Mutational analysis of a minibinder against a rubrerythrin diiron-binding domain-containing protein

The target was a rubrerythrin diiron-binding domain-containing protein from unclassified Acidobacteriota.

Target sequence: MAEIQSVLRPLEQFERLMHEIYNELADAFVEDAEAAGLFSRLAFEEDSHLRQVQFLRRLVRQNTAHFGNVEIDLDVLMREVEELERALEAARRFSLHEALVIAIQFEGGVAELHARQAIAKANPDVARTLGNLHAGDERHRNALIELASRRGFRTS

Starting binder sequence: MITYEELKNNFSIMLKLFRKYMKIIKEESEGDDEKLERYRKDKKETAEEIKEFAELLKEFEEREKR

Predicted structure:
Amino acid sequence: MAEIQSVLRPLEQFERLMHEIYNELADAFVEDAEAAGLFSRLAFEEDSHLRQVQFLRRLVRQNTAHFGNVEIDLDVLMREVEELERALEAARRFSLHEALVIAIQFEGGVAELHARQAIAKANPDVARTLGNLHAGDERHRNALIELASRRGFRTS
Amino acid sequence: MITYEELKNNFSIMLKLFRKYMKIIKEESEGDDEKLERYRKDKKETAEEIKEFAELLKEFEEREKR
Repeated sequence: MAEIQSVLRPLEQFERLMHEIYNELADAFVEDAEAAGLFSRLAFEEDSHLRQVQFLRRLVRQNTAHFGNVEIDLDVLMREVEELERALEAARRFSLHEALVIAIQFEGGVAELHARQAIAKANPDVARTLGNLHAGDERHRNALIELASRRGFRTS
Repeated sequence: MITYEELKNNFSIMLKLFRKYMKIIKEESEGDDEKLERYRKDKKETAEEIKEFAELLKEFEEREKR
């Protein structure tokens, strides 16, 4: 059992790193208007996700007794955050193909999904907010796959 | 990609949660001056985060108008 706040902390870091990675990719591929545009849009959407998670963290911190606990193994989520940290360090060195593969993997990450599902079972108010983030992730992944397909890149 | 209506709905959910839980904290703080002062501080800080999201929503709306 973990307090909901201890799950929201790495989720905030996840969203922050995704936002930063997409900004770095938008800059790295600025000469490719289609790719830079996609990464810039994704960065904006991750910023909105980050702000929603930050709001939830503050709200939970102020009302700890009313949010309860979740059953989750945080080690998997923390390892995914560490992978995002490494990807951010390498972001300027990716080819477009490599950037799309890694972004698709992170957008489809099982650890983030599992964390959101565990939180949703514990608290319906938090579930409504996090559910909107999950729906966005599916569209993000699809947009990245579509660009890769148009460029003839394999991503499976 | 996210639509303006979806982002606006997310903001609406945030406002609803803010009002719900600030009311709970206020009621639990009545009769205790230290808790009331903490409530006022917490409410102010959380309201600033909501204002920041409202600015992001306004920026998105302006982008869609070109």

All structures and binding effects were computed rather than measured, and may be mistaken.

1. The variant p.Thr46Asn + p.Glu49Phe was predicted to bind better than the starting design and became the baseline. In binder helix 2, Asn46 kept the hydrogen bond to target Gln62 but gave up threonine's packing against Phe55 and Arg58. Binder Phe49 replaced a salt bridge to target Arg58 with packing against Gln54, Phe55 and Arg58. Covering this partly aromatic surface may have outweighed the lost charge pair, although neither mutation was tested alone.

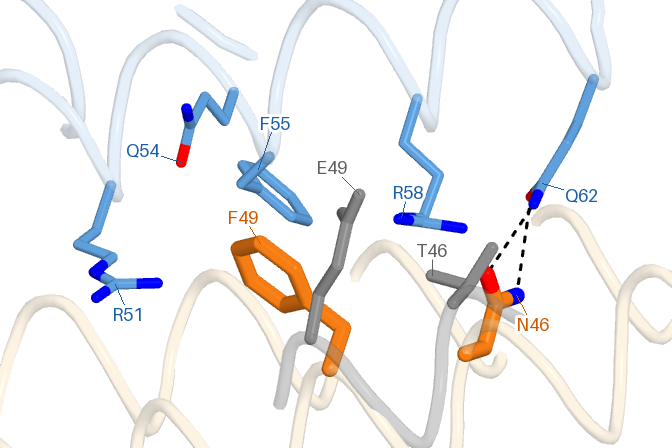
Mutations p.Thr46Asn + p.Glu49Phe, with old side chains in gray, new ones in orange, and target Arg51, Gln54, Phe55, Arg58 and Gln62 in blue. In every panel, a dashed line is a polar contact in that particular model; some don't hold up in repeat predictions, and the text doesn't count them.

2. With p.Leu56Met, predicted binding was essentially unchanged, and the baseline was kept. Methionine lay against target Phe44, Ser48 and Arg51 as leucine had, suggesting that this helix 2 site accepted either hydrophobic side chain.

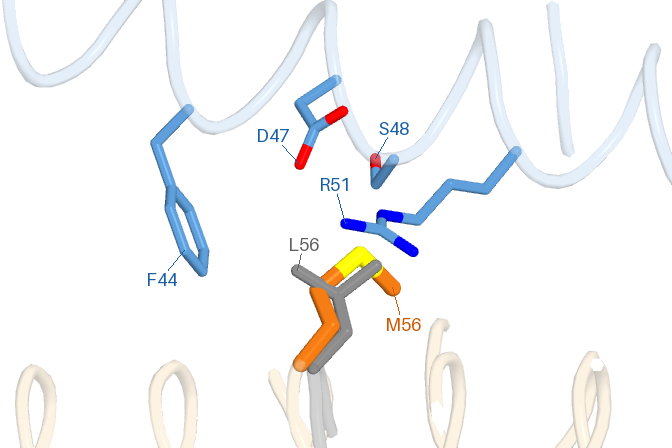
Mutation p.Leu56Met with target Phe44, Asp47, Ser48 and Arg51.

3. The calculation disfavored p.Glu6Lys + p.Leu17Met, and the pair was dropped. In binder helix 1, Glu6 had formed a salt bridge with target Arg139, whereas Lys6 placed a positive charge beside it. Binder Met17 retained leucine's contacts with target Phe55, Leu59 and Asp125 and added Leu56. Charge repulsion was a plausible cause, but was not isolated.

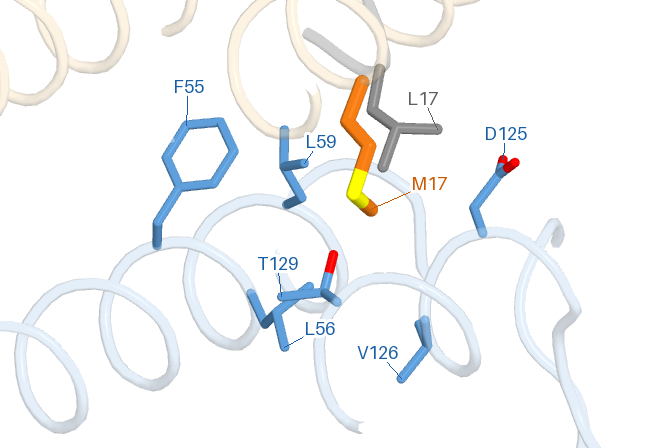
Mutation p.Leu17Met with target Phe55, Leu56, Leu59 and Asp125.

4. With p.Phe49Tyr + p.Phe60Trp, the modelled interface deteriorated sharply, so the baseline stood. Binder Tyr49 hydrogen-bonded to target Gln54 and the Arg51 backbone but no longer lay against Arg58. Further along helix 2, Phe60 had touched target Phe44, Glu45 and Ser48, while Trp60 reached only Phe44. The larger ring may have fitted poorly, or burying a hydroxyl may have cost more than its hydrogen bonds returned.

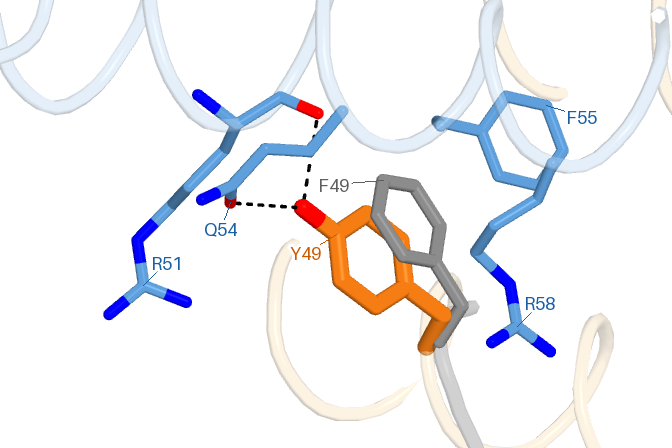
Mutation p.Phe49Tyr with target Arg51, Gln54, Phe55 and Arg58.

5. The variant p.Asn10Lys + p.Glu52Arg was neither favored nor disfavored by the calculation and was not retained. Binder Lys10 preserved the hydrogen bond to target Gln52 but lost contact with Asn132. Binder Arg52, like the glutamate before it, only grazed target Arg51.

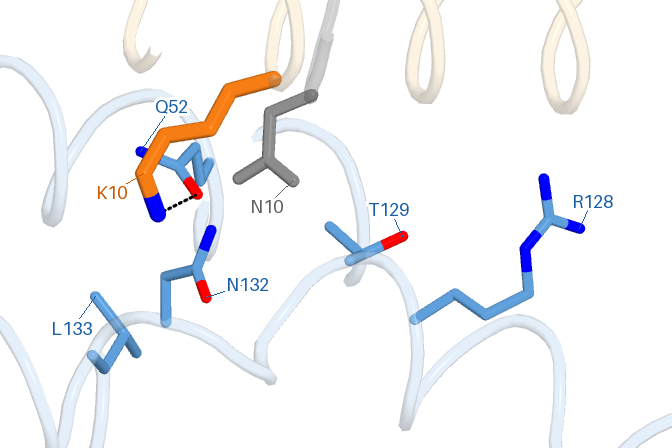
Mutation p.Asn10Lys with target Gln52, Arg128, Thr129 and Asn132.

6. The single mutation p.Asn10Gln was predicted to boost binding and joined the baseline. In helix 1, Gln10 still hydrogen-bonded to target Gln52 and rested against Asn132, though without asparagine's hydrogen bond to the latter. Binder Met14 gained contact with target Gln52, and binder Phe60 with target Arg41, while some contacts near the binder's N-terminus disappeared. The extra methylene may have let the amide reach its partner while neighboring side chains settled more closely.

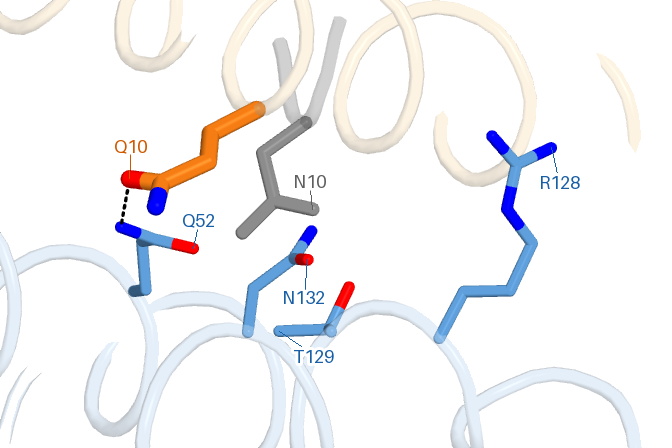
Mutation p.Asn10Gln with target Gln52, Arg128, Thr129 and Asn132.

7. The variant p.Gln10Tyr + p.Ile13Thr was predicted to bind worse than the new baseline and was discarded. Binder Tyr10 hydrogen-bonded to the backbone of target Gln52 instead of its side chain, and touched Thr129 instead of Asn132. One helical turn away, binder Thr13 largely lost isoleucine's packing against target Arg128. Either the bulky ring or the smaller, polar threonine could have been responsible.

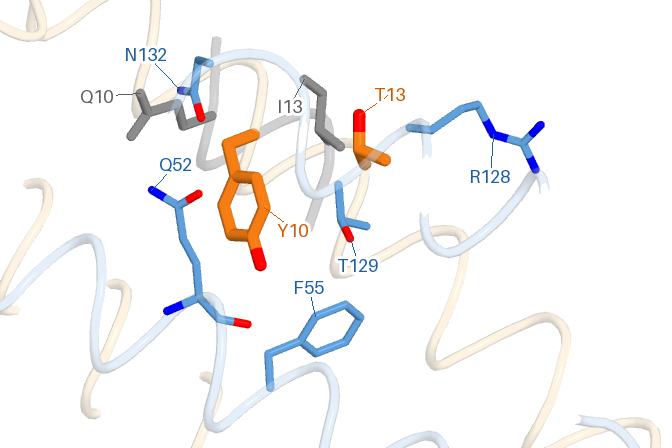
Mutations p.Gln10Tyr + p.Ile13Thr with target Gln52, Arg128, Thr129 and Asn132.

8. Together, p.Ile2Met + p.Asp33Glu were predicted to diminish binding, and neither was kept. In the binder's N-terminal loop, Met2 preserved the backbone hydrogen bonds to target Arg41 and Glu45, while binder position 33 made no lasting target contact in either form. Binder Gln10 lost its hydrogen bond to target Gln52, but contacts at the mutated sites did not explain the result.

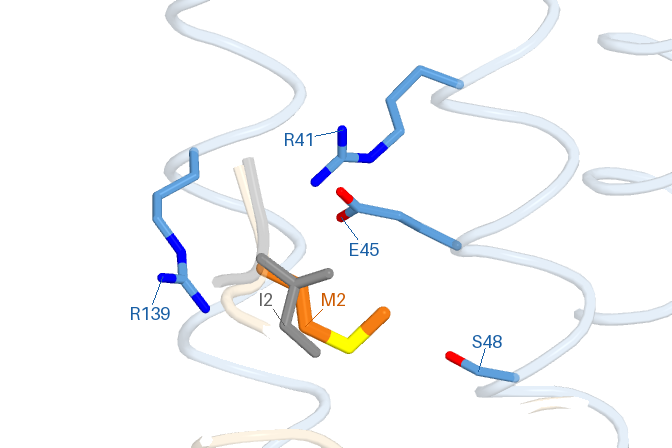
Mutation p.Ile2Met with target Arg41, Glu45, Ser48 and Arg139.

9. The mutation p.Ile25Val was disfavored by the calculation and set aside. Ile25, in binder helix 1, had rested against target Asn63, which valine scarcely reached. Isoleucine's additional carbon therefore appeared to supply useful packing, even against a polar partner.

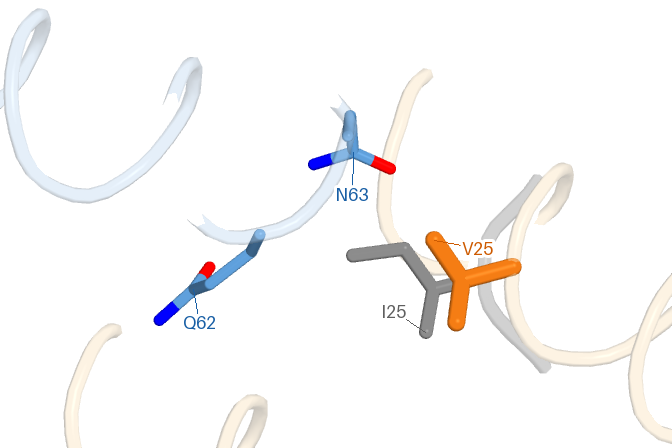
Mutation p.Ile25Val with target Gln62 and Asn63.

10. For p.Glu6Lys + p.Ile13Leu, predicted binding was far worse, leaving the baseline in place. Binder Lys6 again replaced the salt bridge to target Arg139 with neighboring positive charges, while binder Leu13 maintained contact with target Arg128. Both variants carrying Lys6 fared poorly, consistent with a preference for an acidic residue there, although each included another mutation.

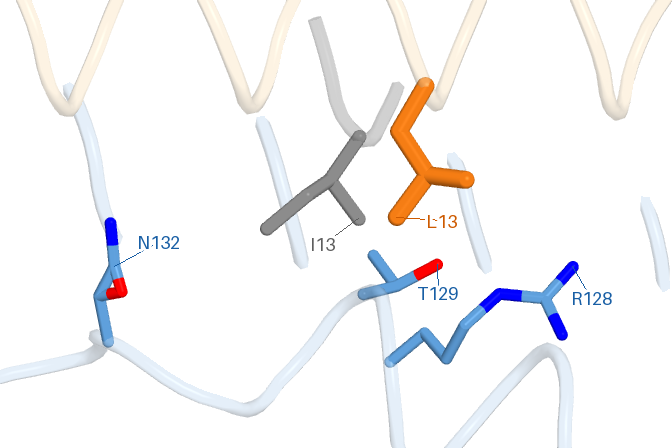
Mutation p.Ile13Leu with target Arg128, Thr129 and Asn132.

11. With p.Ile2Ala + p.Ile24Phe, the modelled interface deteriorated, and the variant was dropped. Binder Ala2 kept its backbone hydrogen bond to target Glu45 but lost the packing there and the bond to Arg41. Binder Phe24 met target His66 as isoleucine had. Alanine may have been too small to seat the loop, though a cost from Phe24 could not be excluded.

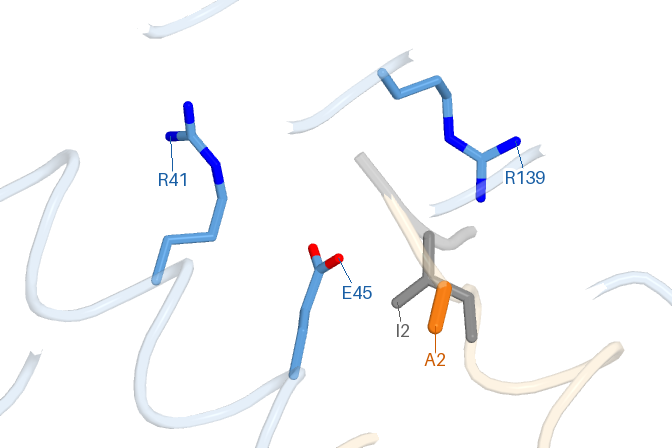
Mutation p.Ile2Ala with target Arg41, Glu45 and Arg139.

12. The combination p.Asp42Glu + p.Leu56Lys was predicted to bind worse and was not adopted. In helix 2, Glu42 added a salt bridge to target Arg58 and a hydrogen bond to Gln62. Binder Lys56 paired with target Asp47 and hydrogen-bonded to the Phe44 backbone, but brought a positive charge near Arg51, where leucine had packed. Repulsion and the cost of stripping water from charged groups may have outweighed the new bonds.

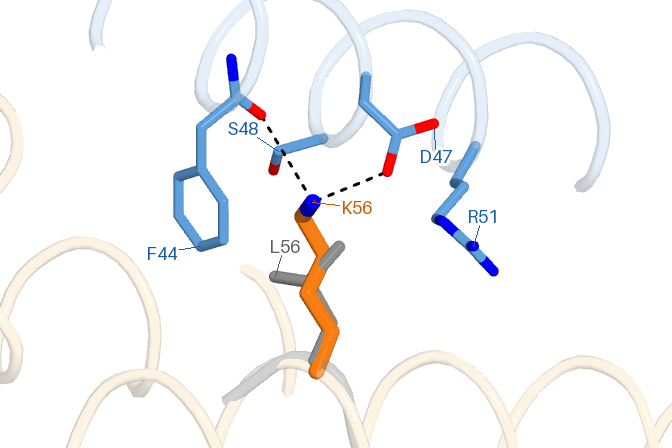
Mutation p.Leu56Lys with target Phe44, Asp47, Ser48 and Arg51.

13. Introducing p.Ile24Met made no appreciable difference to predicted binding, so isoleucine stayed. Both side chains lay against target His66, suggesting some tolerance for nonpolar shape at this helix 1 position.

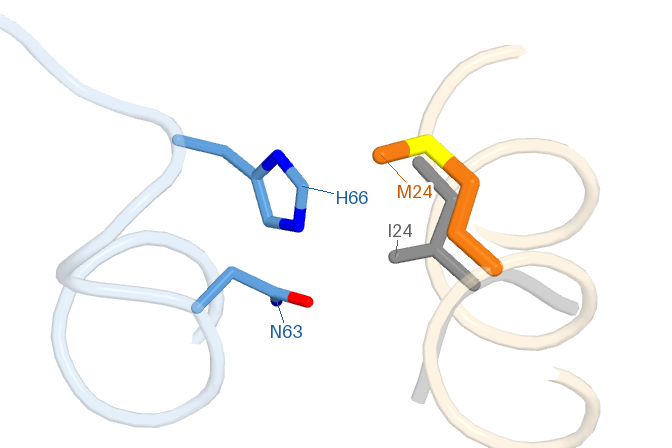
Mutation p.Ile24Met with target Asn63 and His66.

14. On its own, p.Glu52Lys was predicted to diminish binding and was rejected. Binder Glu52 had only brushed target Arg51, whereas Lys52 formed a backbone hydrogen bond to it. Meanwhile, binder Met14 and Phe53 lost contact with target Gln52. These indirect losses may have mattered; charge alone was a doubtful explanation, since arginine had been tolerated here in variant 5.

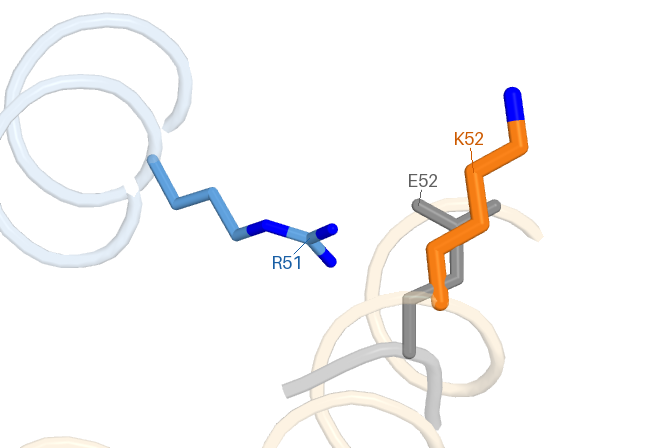
Mutation p.Glu52Lys with target Arg51.

15. The variant p.Met1Phe + p.Phe49Leu was predicted to bind about as well as the baseline, which was retained. Binder Phe1 kept methionine's contacts with target Leu38 and Arg41 and exchanged Leu42 for Glu45 and Ala143. Binder Leu49 still met target Phe55. Both sites seemed to accept another hydrophobic residue, although opposing effects could have cancelled.

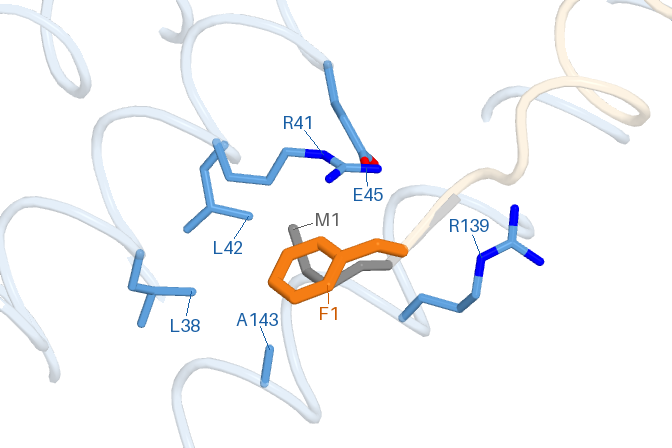
Mutation p.Met1Phe with target Leu38, Arg41, Leu42, Glu45 and Ala143.

16. The mutation p.Met1His was strongly disfavored by the calculation and was not kept. Binder Met1 had nestled against target Leu38, Arg41 and Leu42; histidine left this patch and only skimmed Arg139. Binder Ile2 also lost its backbone hydrogen bond to target Arg41. Given the tolerance for phenylalanine in variant 15, polarity was a likelier problem than ring shape.

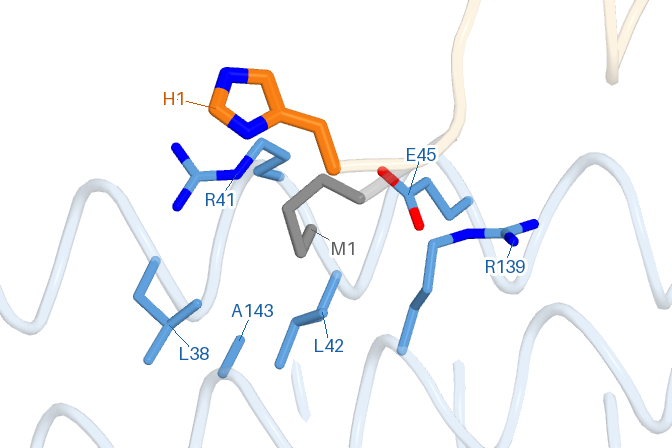
Mutation p.Met1His with target Leu38, Arg41, Leu42 and Arg139.

17. With p.Lys20Leu + p.Phe53Leu, predicted binding worsened, and the baseline stood. Binder Leu20 lost lysine's salt bridge to target Asp125 and found no stable partner. Binder Phe53 had spanned target Ser48, Arg51 and Gln52, whereas leucine made only marginal contact with Arg51. Each helix thus lost an interaction, and the effects could not be separated.

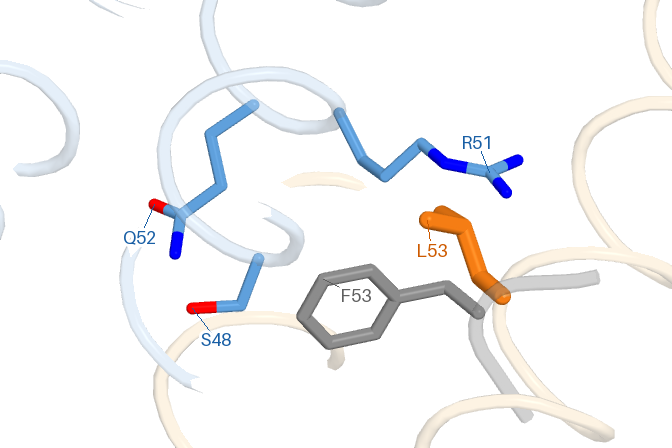
Mutation p.Phe53Leu with target Ser48, Arg51 and Gln52.

The best design overall was variant 6, carrying p.Asn10Gln + p.Thr46Asn + p.Glu49Phe. It was predicted to bind far better than the starting design, and its interface was modelled with confidence.

Final binder sequence: MITYEELKNQFSIMLKLFRKYMKIIKEESEGDDEKLERYRKDKKENAEFIKEFAELLKEFEEREKR

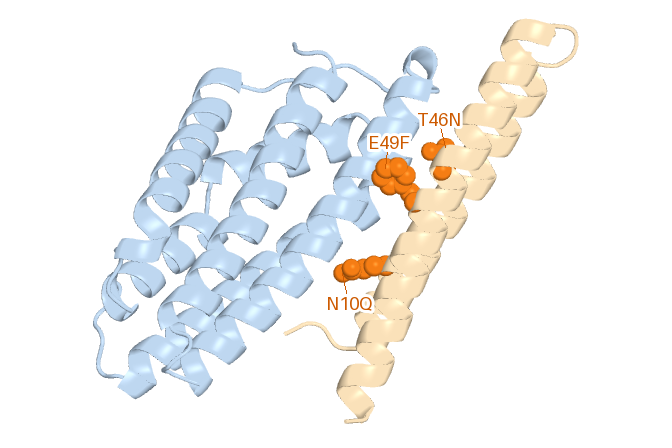
The final complex, with the target in pale blue, the binder in pale orange and side chains that differ from the start as orange spheres.

The predictions favored hydrophobic cover for target Phe55, supplied by binder Met14, Leu17, Phe18, Phe49 and Ile50, and for target Phe44, supplied by binder Leu7, Leu56 and Phe60. They also favored a nonpolar residue at binder position 1 against target Leu38, and isoleucine over valine at binder position 25. Among polar contacts, glutamine was the preferred residue tried at binder position 10, facing target Gln52. Evidence from paired mutations, which was less certain, supported binder Glu6 opposite target Arg139, binder Lys20 opposite target Asp125 and binder Asn46 opposite target Gln62, along with packing by binder Ile2, Ile13 and Phe53.

On the binder, the predictions argued against histidine at position 1 and lysine at 52. Within paired mutations, they also disfavored lysine at 6 or 56, tyrosine at 10 or 49, tryptophan at 60, and smaller side chains at 2, 13 or 53. Extra hydrogen bonds and salt bridges did not reliably improve predicted binding when they displaced existing packing.